# Recognizing an Alcaligenaceae glycosyltransferase

A tryptophan on a helix near the target's C-terminus offers a broad aromatic surface at one end of a nonpolar strip. The target is a glycosyltransferase from Alcaligenaceae, possibly a single domain of it, and its partner is an 87-residue minibinder. All structures and binding changes described here are computed predictions rather than measurements.

Target sequence: LLDGGARPESVATIHSPIVLPQVREGACVRRELGLPPDALVVGCVAVMRAEKGHGDLIDAFHQVSVRYPSAHLVLVGDGMPLFDQLRAKASALGLADRVHFTGRRQDIGNVLTALDVFALPTHREALGTVFIEAAAMGVPVIGTEVGGVPETMQPGVTGLLVPPRDPAALAAALETLLADPAMRRRMGDAGRERIRGQGLFSAERTAGLVEDAYTHWLAELRRPARAG

Starting binder: SNSSKSFSTLELIIIFLLLLRKIIKEEGAGFKDVSEELFDDLFDFFIRFLKERGIPFDSPDDLYDAIRSKFDDALEFGDENFFIFFN

This is the structural model for those sequences.
Amino acid sequence: LLDGGARPESVATIHSPIVLPQVREGACVRRELGLPPDALVVGCVAVMRAEKGHGDLIDAFHQVSVRYPSAHLVLVGDGMPLFDQLRAKASALGLADRVHFTGRRQDIGNVLTALDVFALPTHREALGTVFIEAAAMGVPVIGTEVGGVPETMQPGVTGLLVPPRDPAALAAALETLLADPAMRRRMGDAGRERIRGQGLFSAERTAGLVEDAYTHWLAELRRPARAG
Amino acid sequence: SNSSKSFSTLELIIIFLLLLRKIIKEEGAGFKDVSEELFDDLFDFFIRFLKERGIPFDSPDDLYDAIRSKFDDALEFGDENFFIFFN
């Protein structure tokens, strides 16, 4: 049953899923997207599926955009037909020049550093690692009280939690952060310290245990037959 | 000791899923190709492994349910965010 031709190193070129995103020097996502210099940027990074709550985010953004004319929403991800439906929704709400659909991007570190607020109001979330990535980049986060999302932050300190499927609560959380640059800085700094300084979701710790476990798993496969 | 000796439940779920991914990747398989036998055998191994290293976790049944739930969600809805970190 073992692969007689595979070698551990050739098979083990696997990166940890909690590798912090790299930020490339010289890139500027805000300039790429044509954002005004004074933009307040709310961003979301997720595949475009209904359960991720992009529609709720657009509705919430619409509510705050009236009071915050410098606010822009950046939606990173792809997924048809929802991508087109969300673009049509934003246009119907008069937000075509304030909501930016980037499609799929691989430069997530640069994307995250361009944000003032990260928001992902998902209805369901297994792992929620993007909240960890945003926190590591010093970006305050807004998430929902579902699945693993609460474990990715310290509510009230490194981010805010709202109920799922509640655009009004989401809008209130957005406004809390858009209105208060000191709070954004304080929350972003706290998140960065929690992830990077305390090592809670360190890629090194996780990868180390995975490698150790894999090595021992392979050793169990190589044992002589286990006759009970 | 410091936090380096313990892992949150979310971290343990991630570690198990990464381990599973690493095991099946050499055959070009994805999560949708994982048999129940492989999943359960790996879980039994994982529990022994954690115990041998003194890594605390909830009861084995609670951890199994949490991992199974996250795995099933990844199968049904895809996990583009989960795989973004495999560059």

Each step makes substitutions in the parent, the best binder so far.

## The helical face and its surroundings

The first step is D73M/F85V. Binder D73, in helix 3, has no steady partner, while F85, in the terminal loop, lies against target E133. With both substitutions in place, predicted binding stays level, and the parent is kept. M73 meets target A126 and V85 meets target I18 in a shifted pose, apparently an even trade.

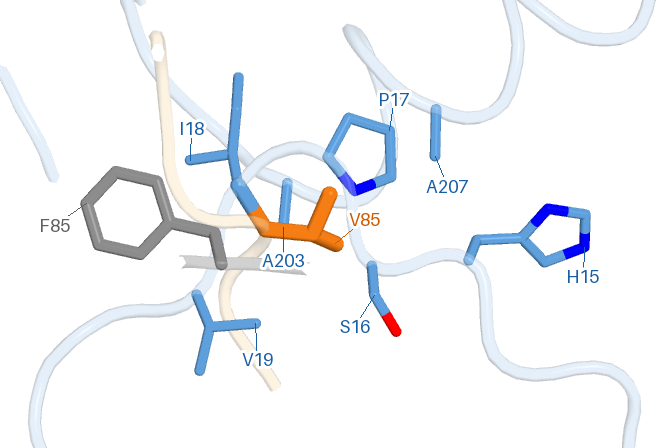
F85V near target P17, I18 and V19, with the old side chain gray, the new one orange and target residues blue. These views use one predicted model apiece and draw its polar contacts as dashes; some don't hold up in repeat predictions, and the text doesn't count them.

I15W/L42M alters helices 1 and 2, where I15 nestles among target T206, L209 and V210, and L42 touches target W217. The pair renders the binder less potent in the model and is dropped. No reliable pose emerges; tryptophan may be too bulky here, although methionine could share the blame.

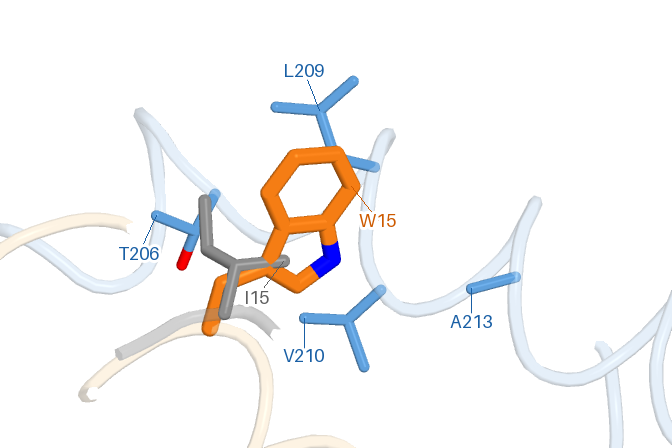
I15W beside target T206, L209, V210 and A213.

I15V/E76Y changes the same isoleucine together with a helix 3 glutamate that lacks steady contacts. The predicted verdict is strongly favorable, and this variant becomes the parent. V15 keeps the isoleucine's partners. Y76 lies against target V47, G77 and R104, hydrogen-bonds to the side chain and backbone of target D78, and bonds to R104 through its own backbone. A ring with a polar tip suits this mixed surface and probably explains the gain, though neither substitution is tested alone.

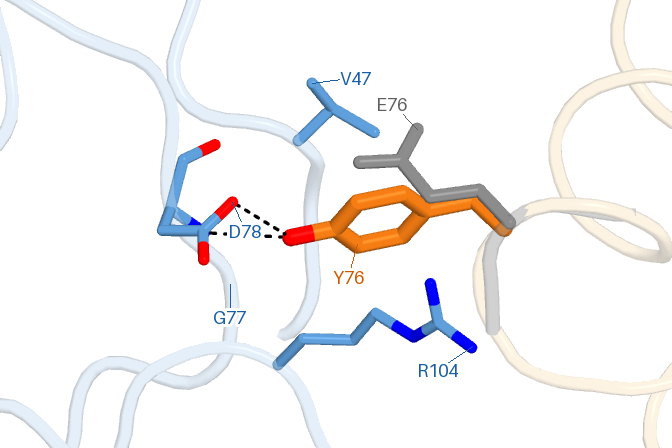
E76Y among target V47, G77, D78 and R104.

I13H/L19V replaces helix 1 residues that touch target L127 (I13) and target A213 and Y214 (L19). The binder bearing them is predicted to underperform the parent by a wide margin and is discarded. Its pose is uncertain, but a more polar residue at 13 and a shorter one at 19 could each weaken nonpolar contact.

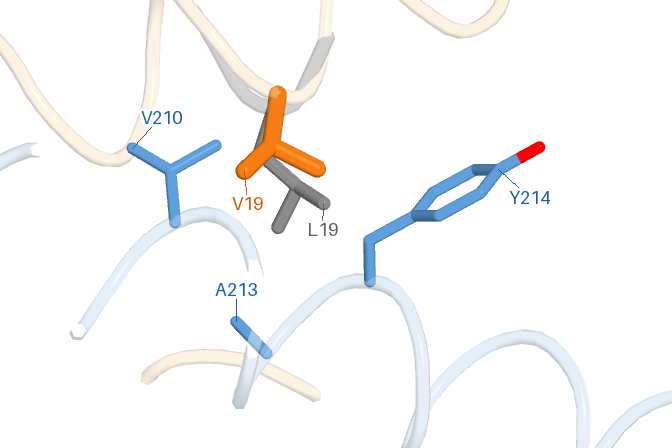
L19V facing target V210, A213 and Y214.

## Around target V210, W217 and L127

In S4D/L18Q, the loop serine hydrogen-bonds through its backbone to target R205, and the helix 1 leucine touches target P17 and V210. The variant performs better than the parent in the model and replaces it. D4 keeps the backbone bond, Q18 retains V210, and binder K70 gains a hydrogen bond to target T129. Aspartate may complement the nearby arginine, or glutamine may suit a partly exposed edge.

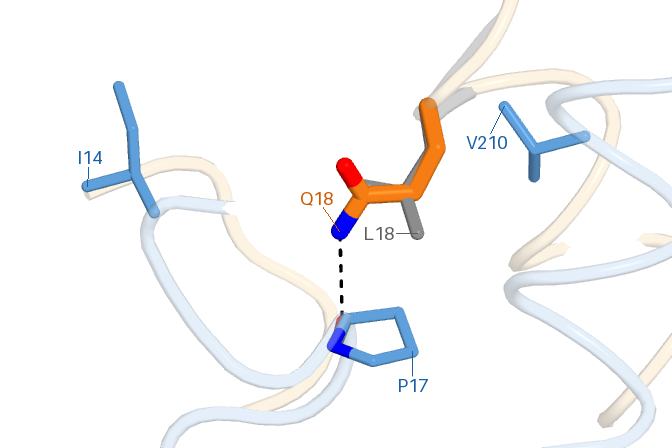
L18Q near target I14, P17 and V210.

Q18R/K70M changes that glutamine and the helix 3 lysine, which contacts target T129 and forms a salt bridge with target E133. The pair is predicted to be detrimental and is set aside. R18 keeps target V210 and hydrogen-bonds to target T206, while M70 touches target L127 and T129. Losing the lysine's polar bonds, along with contacts near the binder's N-terminus, plausibly outweighs these additions.

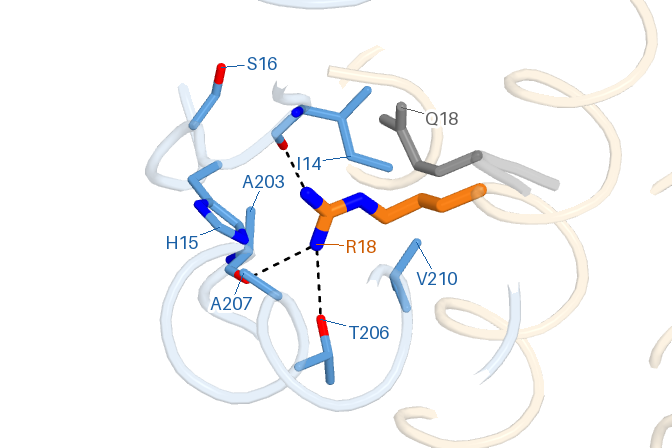
Q18R near target T206, A207 and V210.

F45L/F85W exchanges a helix 2 ring spanning target A213, H216, W217 and E220, and a loop ring now grazing target residues 16–19. With these in place, computed binding holds level, so the parent stands. L45 keeps all but A213, and W85 only brushes target T129 and E133. Leucine seems to cover enough of this surface.

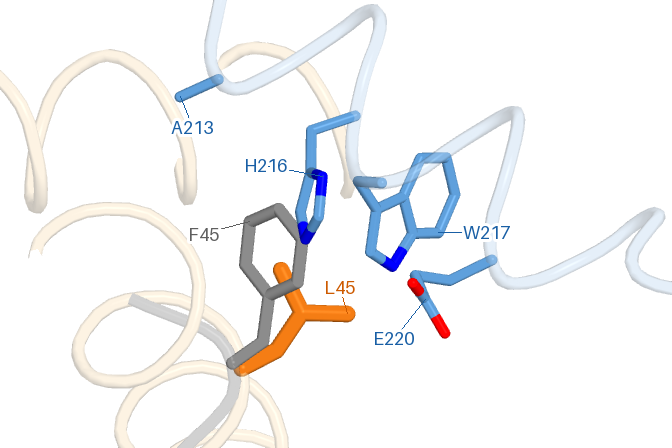
F45L against target A213, H216, W217 and E220.

I13Y, made alone, replaces the isoleucine resting on target L127. It renders the binder less potent by prediction and is not kept. Y13 touches L127 and also target T129, so the contacts do not explain the loss. Together with the earlier histidine variant, it suggests that polar rings fit poorly here.

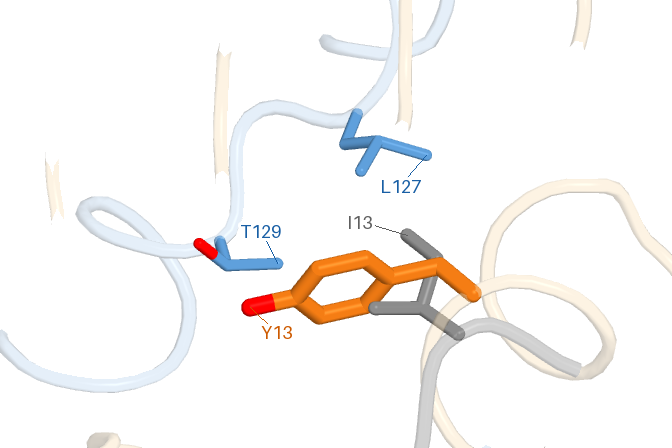
I13Y beside target L127 and T129.

Q18F/E80H alters the glutamine on target V210 and a loop glutamate skimming target Q106. The modelled verdict is unfavorable, and the parent remains. F18 still meets V210 and H80 settles against Q106, but contacts elsewhere rearrange, with binder F45 losing target A213. The cost may be indirect and cannot be assigned to either substitution.

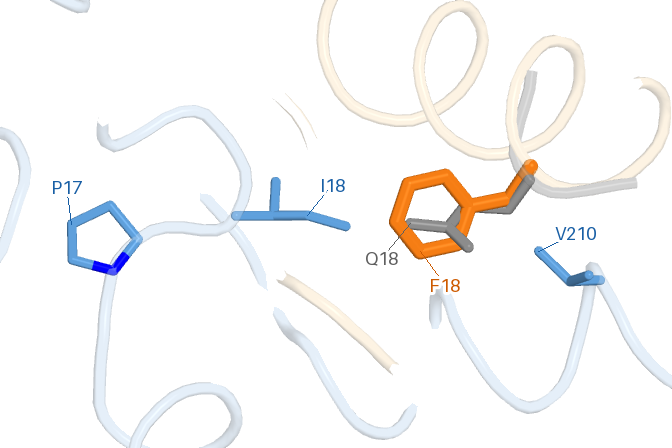
Q18F near target P17, I18 and V210.

## The target's 125–128 loop and the interface rim

S69E replaces a helix 3 serine that only grazes target E125. The binder bearing it is predicted to outperform the parent and succeeds it. E69 lies along target E125 and A126 and hydrogen-bonds to the backbone of target A126, L127 and G128. Successive backbone NH groups can cradle a carboxylate, and glutamate has the reach that serine lacks. This apparently outweighs both the like charge of E125 and the loss of binder K70's hydrogen bond to target T129.

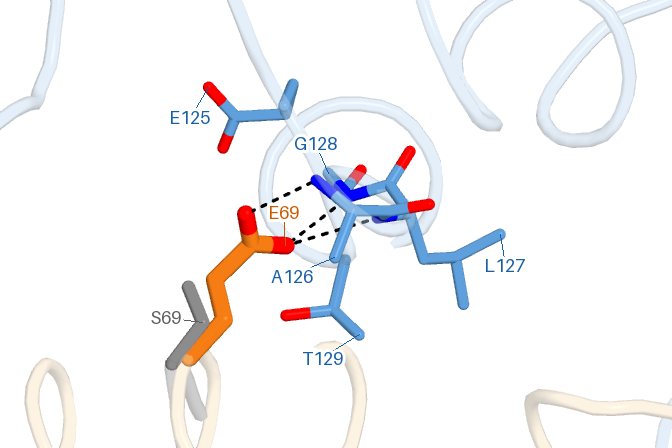
S69E beside target E125, A126, L127 and G128.

In L12A/F82L, the helix 1 leucine brushes target L209, and the loop phenylalanine rests on target I108 and E133. The variant performs on par with the parent in the model and is not adopted. A12 has no steady contact and L82 scarcely reaches E133. New contacts elsewhere, including a hydrogen bond from binder N81 to the backbone of target Q106, may compensate.

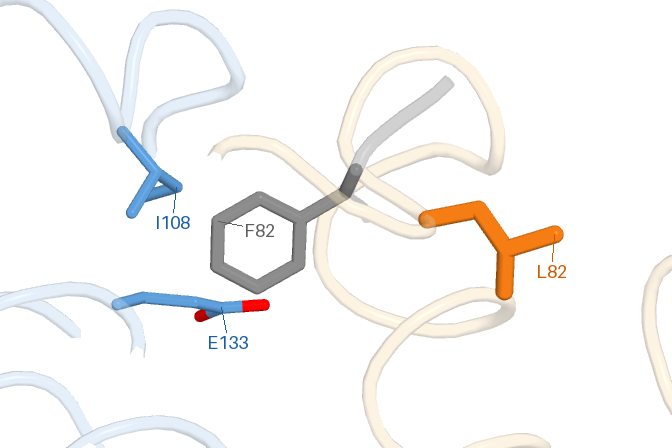
F82L near target I108 and E133.

R48M replaces a helix 2 arginine that forms a salt bridge with target E220. It is predicted to be neutral, and arginine stays. M48 makes no lasting contact, suggesting that the bridge contributes little, as is common for ion pairs exposed to water.

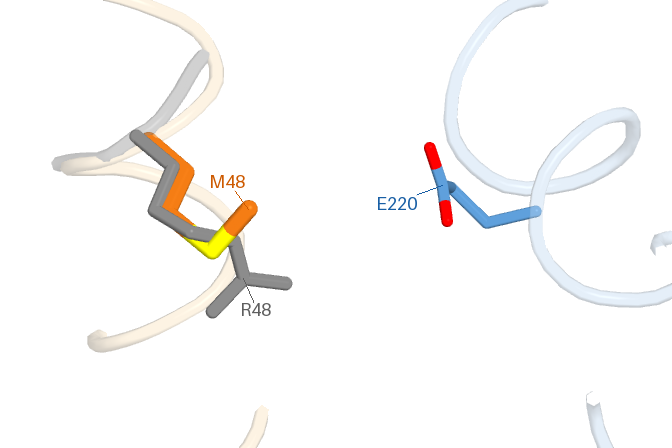
R48M opposite target E220.

L12F/F86L changes residues that lightly touch target L209 and I18, respectively. With both in place, expected binding stays level, and the parent is retained. Neither new side chain engages the target steadily, so both positions appear peripheral.

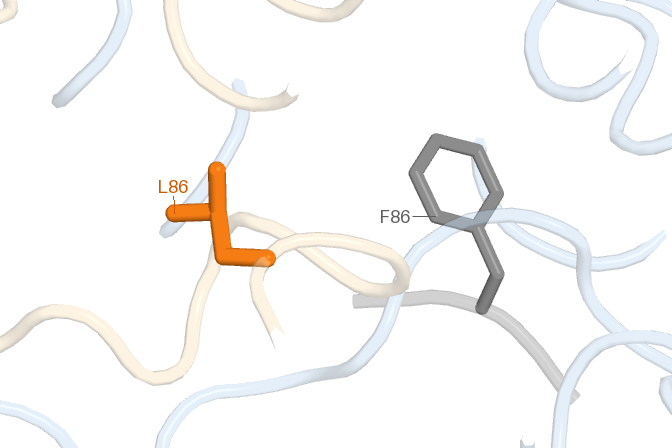
F86L, with no target residue close enough to be drawn.

K22I replaces a helix 1 lysine lying against target Y214. It renders the binder neither more nor less potent in the model and is not carried forward. I22 meets the same ring, suggesting that either side chain supplies enough hydrocarbon surface.

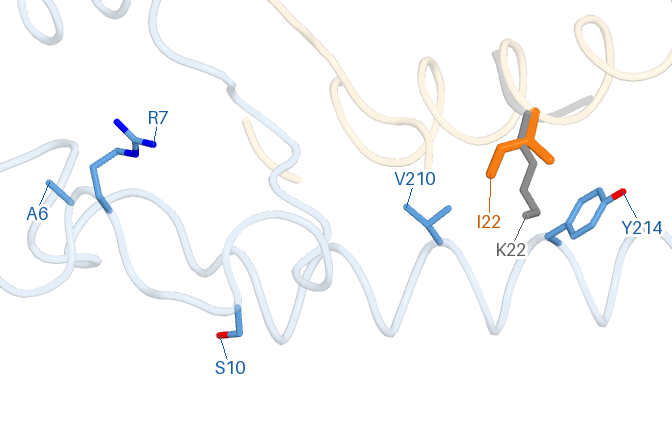
K22I near target V210 and Y214.

E69P/I84T alters the glutamate bonded to the target's loop backbone and a loop isoleucine touching target E133. The pair is predicted to be strongly detrimental and is rejected. Neither new residue holds a contact, the pose shifts, and binder K70 loses its salt bridge to E133. Proline cannot reproduce the carboxylate's hydrogen bonds and may distort helix 3, although threonine could also contribute.

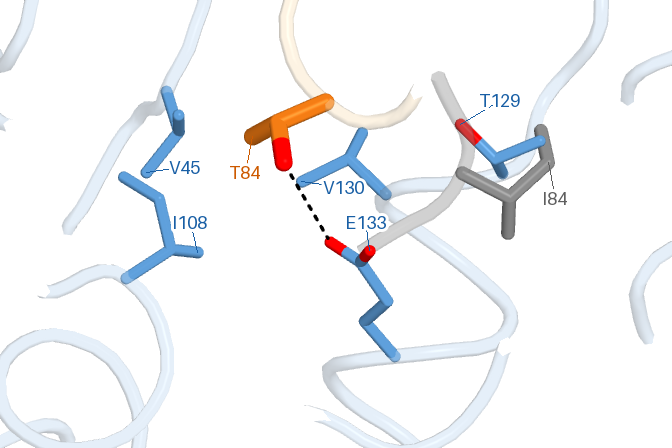
I84T near target I108, T129 and E133.

## The whole interface

The best design carries S4D/I15V/L18Q/S69E/E76Y. It has a confidently modelled interface and is predicted to bind far better than the starting binder.

Final binder: SNSDKSFSTLELIIVFLQLLRKIIKEEGAGFKDVSEELFDDLFDFFIRFLKERGIPFDSPDDLYDAIREKFDDALYFGDENFFIFFN

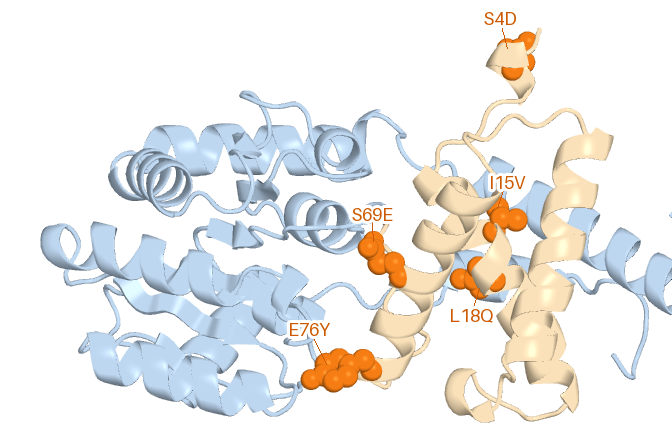
The final complex, with the target pale blue, the binder pale orange and side chains that differ from the start as orange spheres.

The predictions favor nonpolar side chains at binder positions 7, 15, 19, 23, 42, 45 and 49, covering the target helix around L209, A213 and W217. On helix 3, they favor a tyrosine at 76 reaching target D78, a glutamate at 69 bonding to the backbone of target residues 126–128, and probably a lysine at 70 beside target E133. Variants with glutamine at binder position 18 fare best, though it never changes alone. Binder positions 12, 22, 48, 85 and 86 tolerate the replacements tried.

The predictions disfavor polar rings at binder position 13 and, on the evidence of paired substitutions only, great bulk at 15, a shorter side chain at 19 and proline at 69.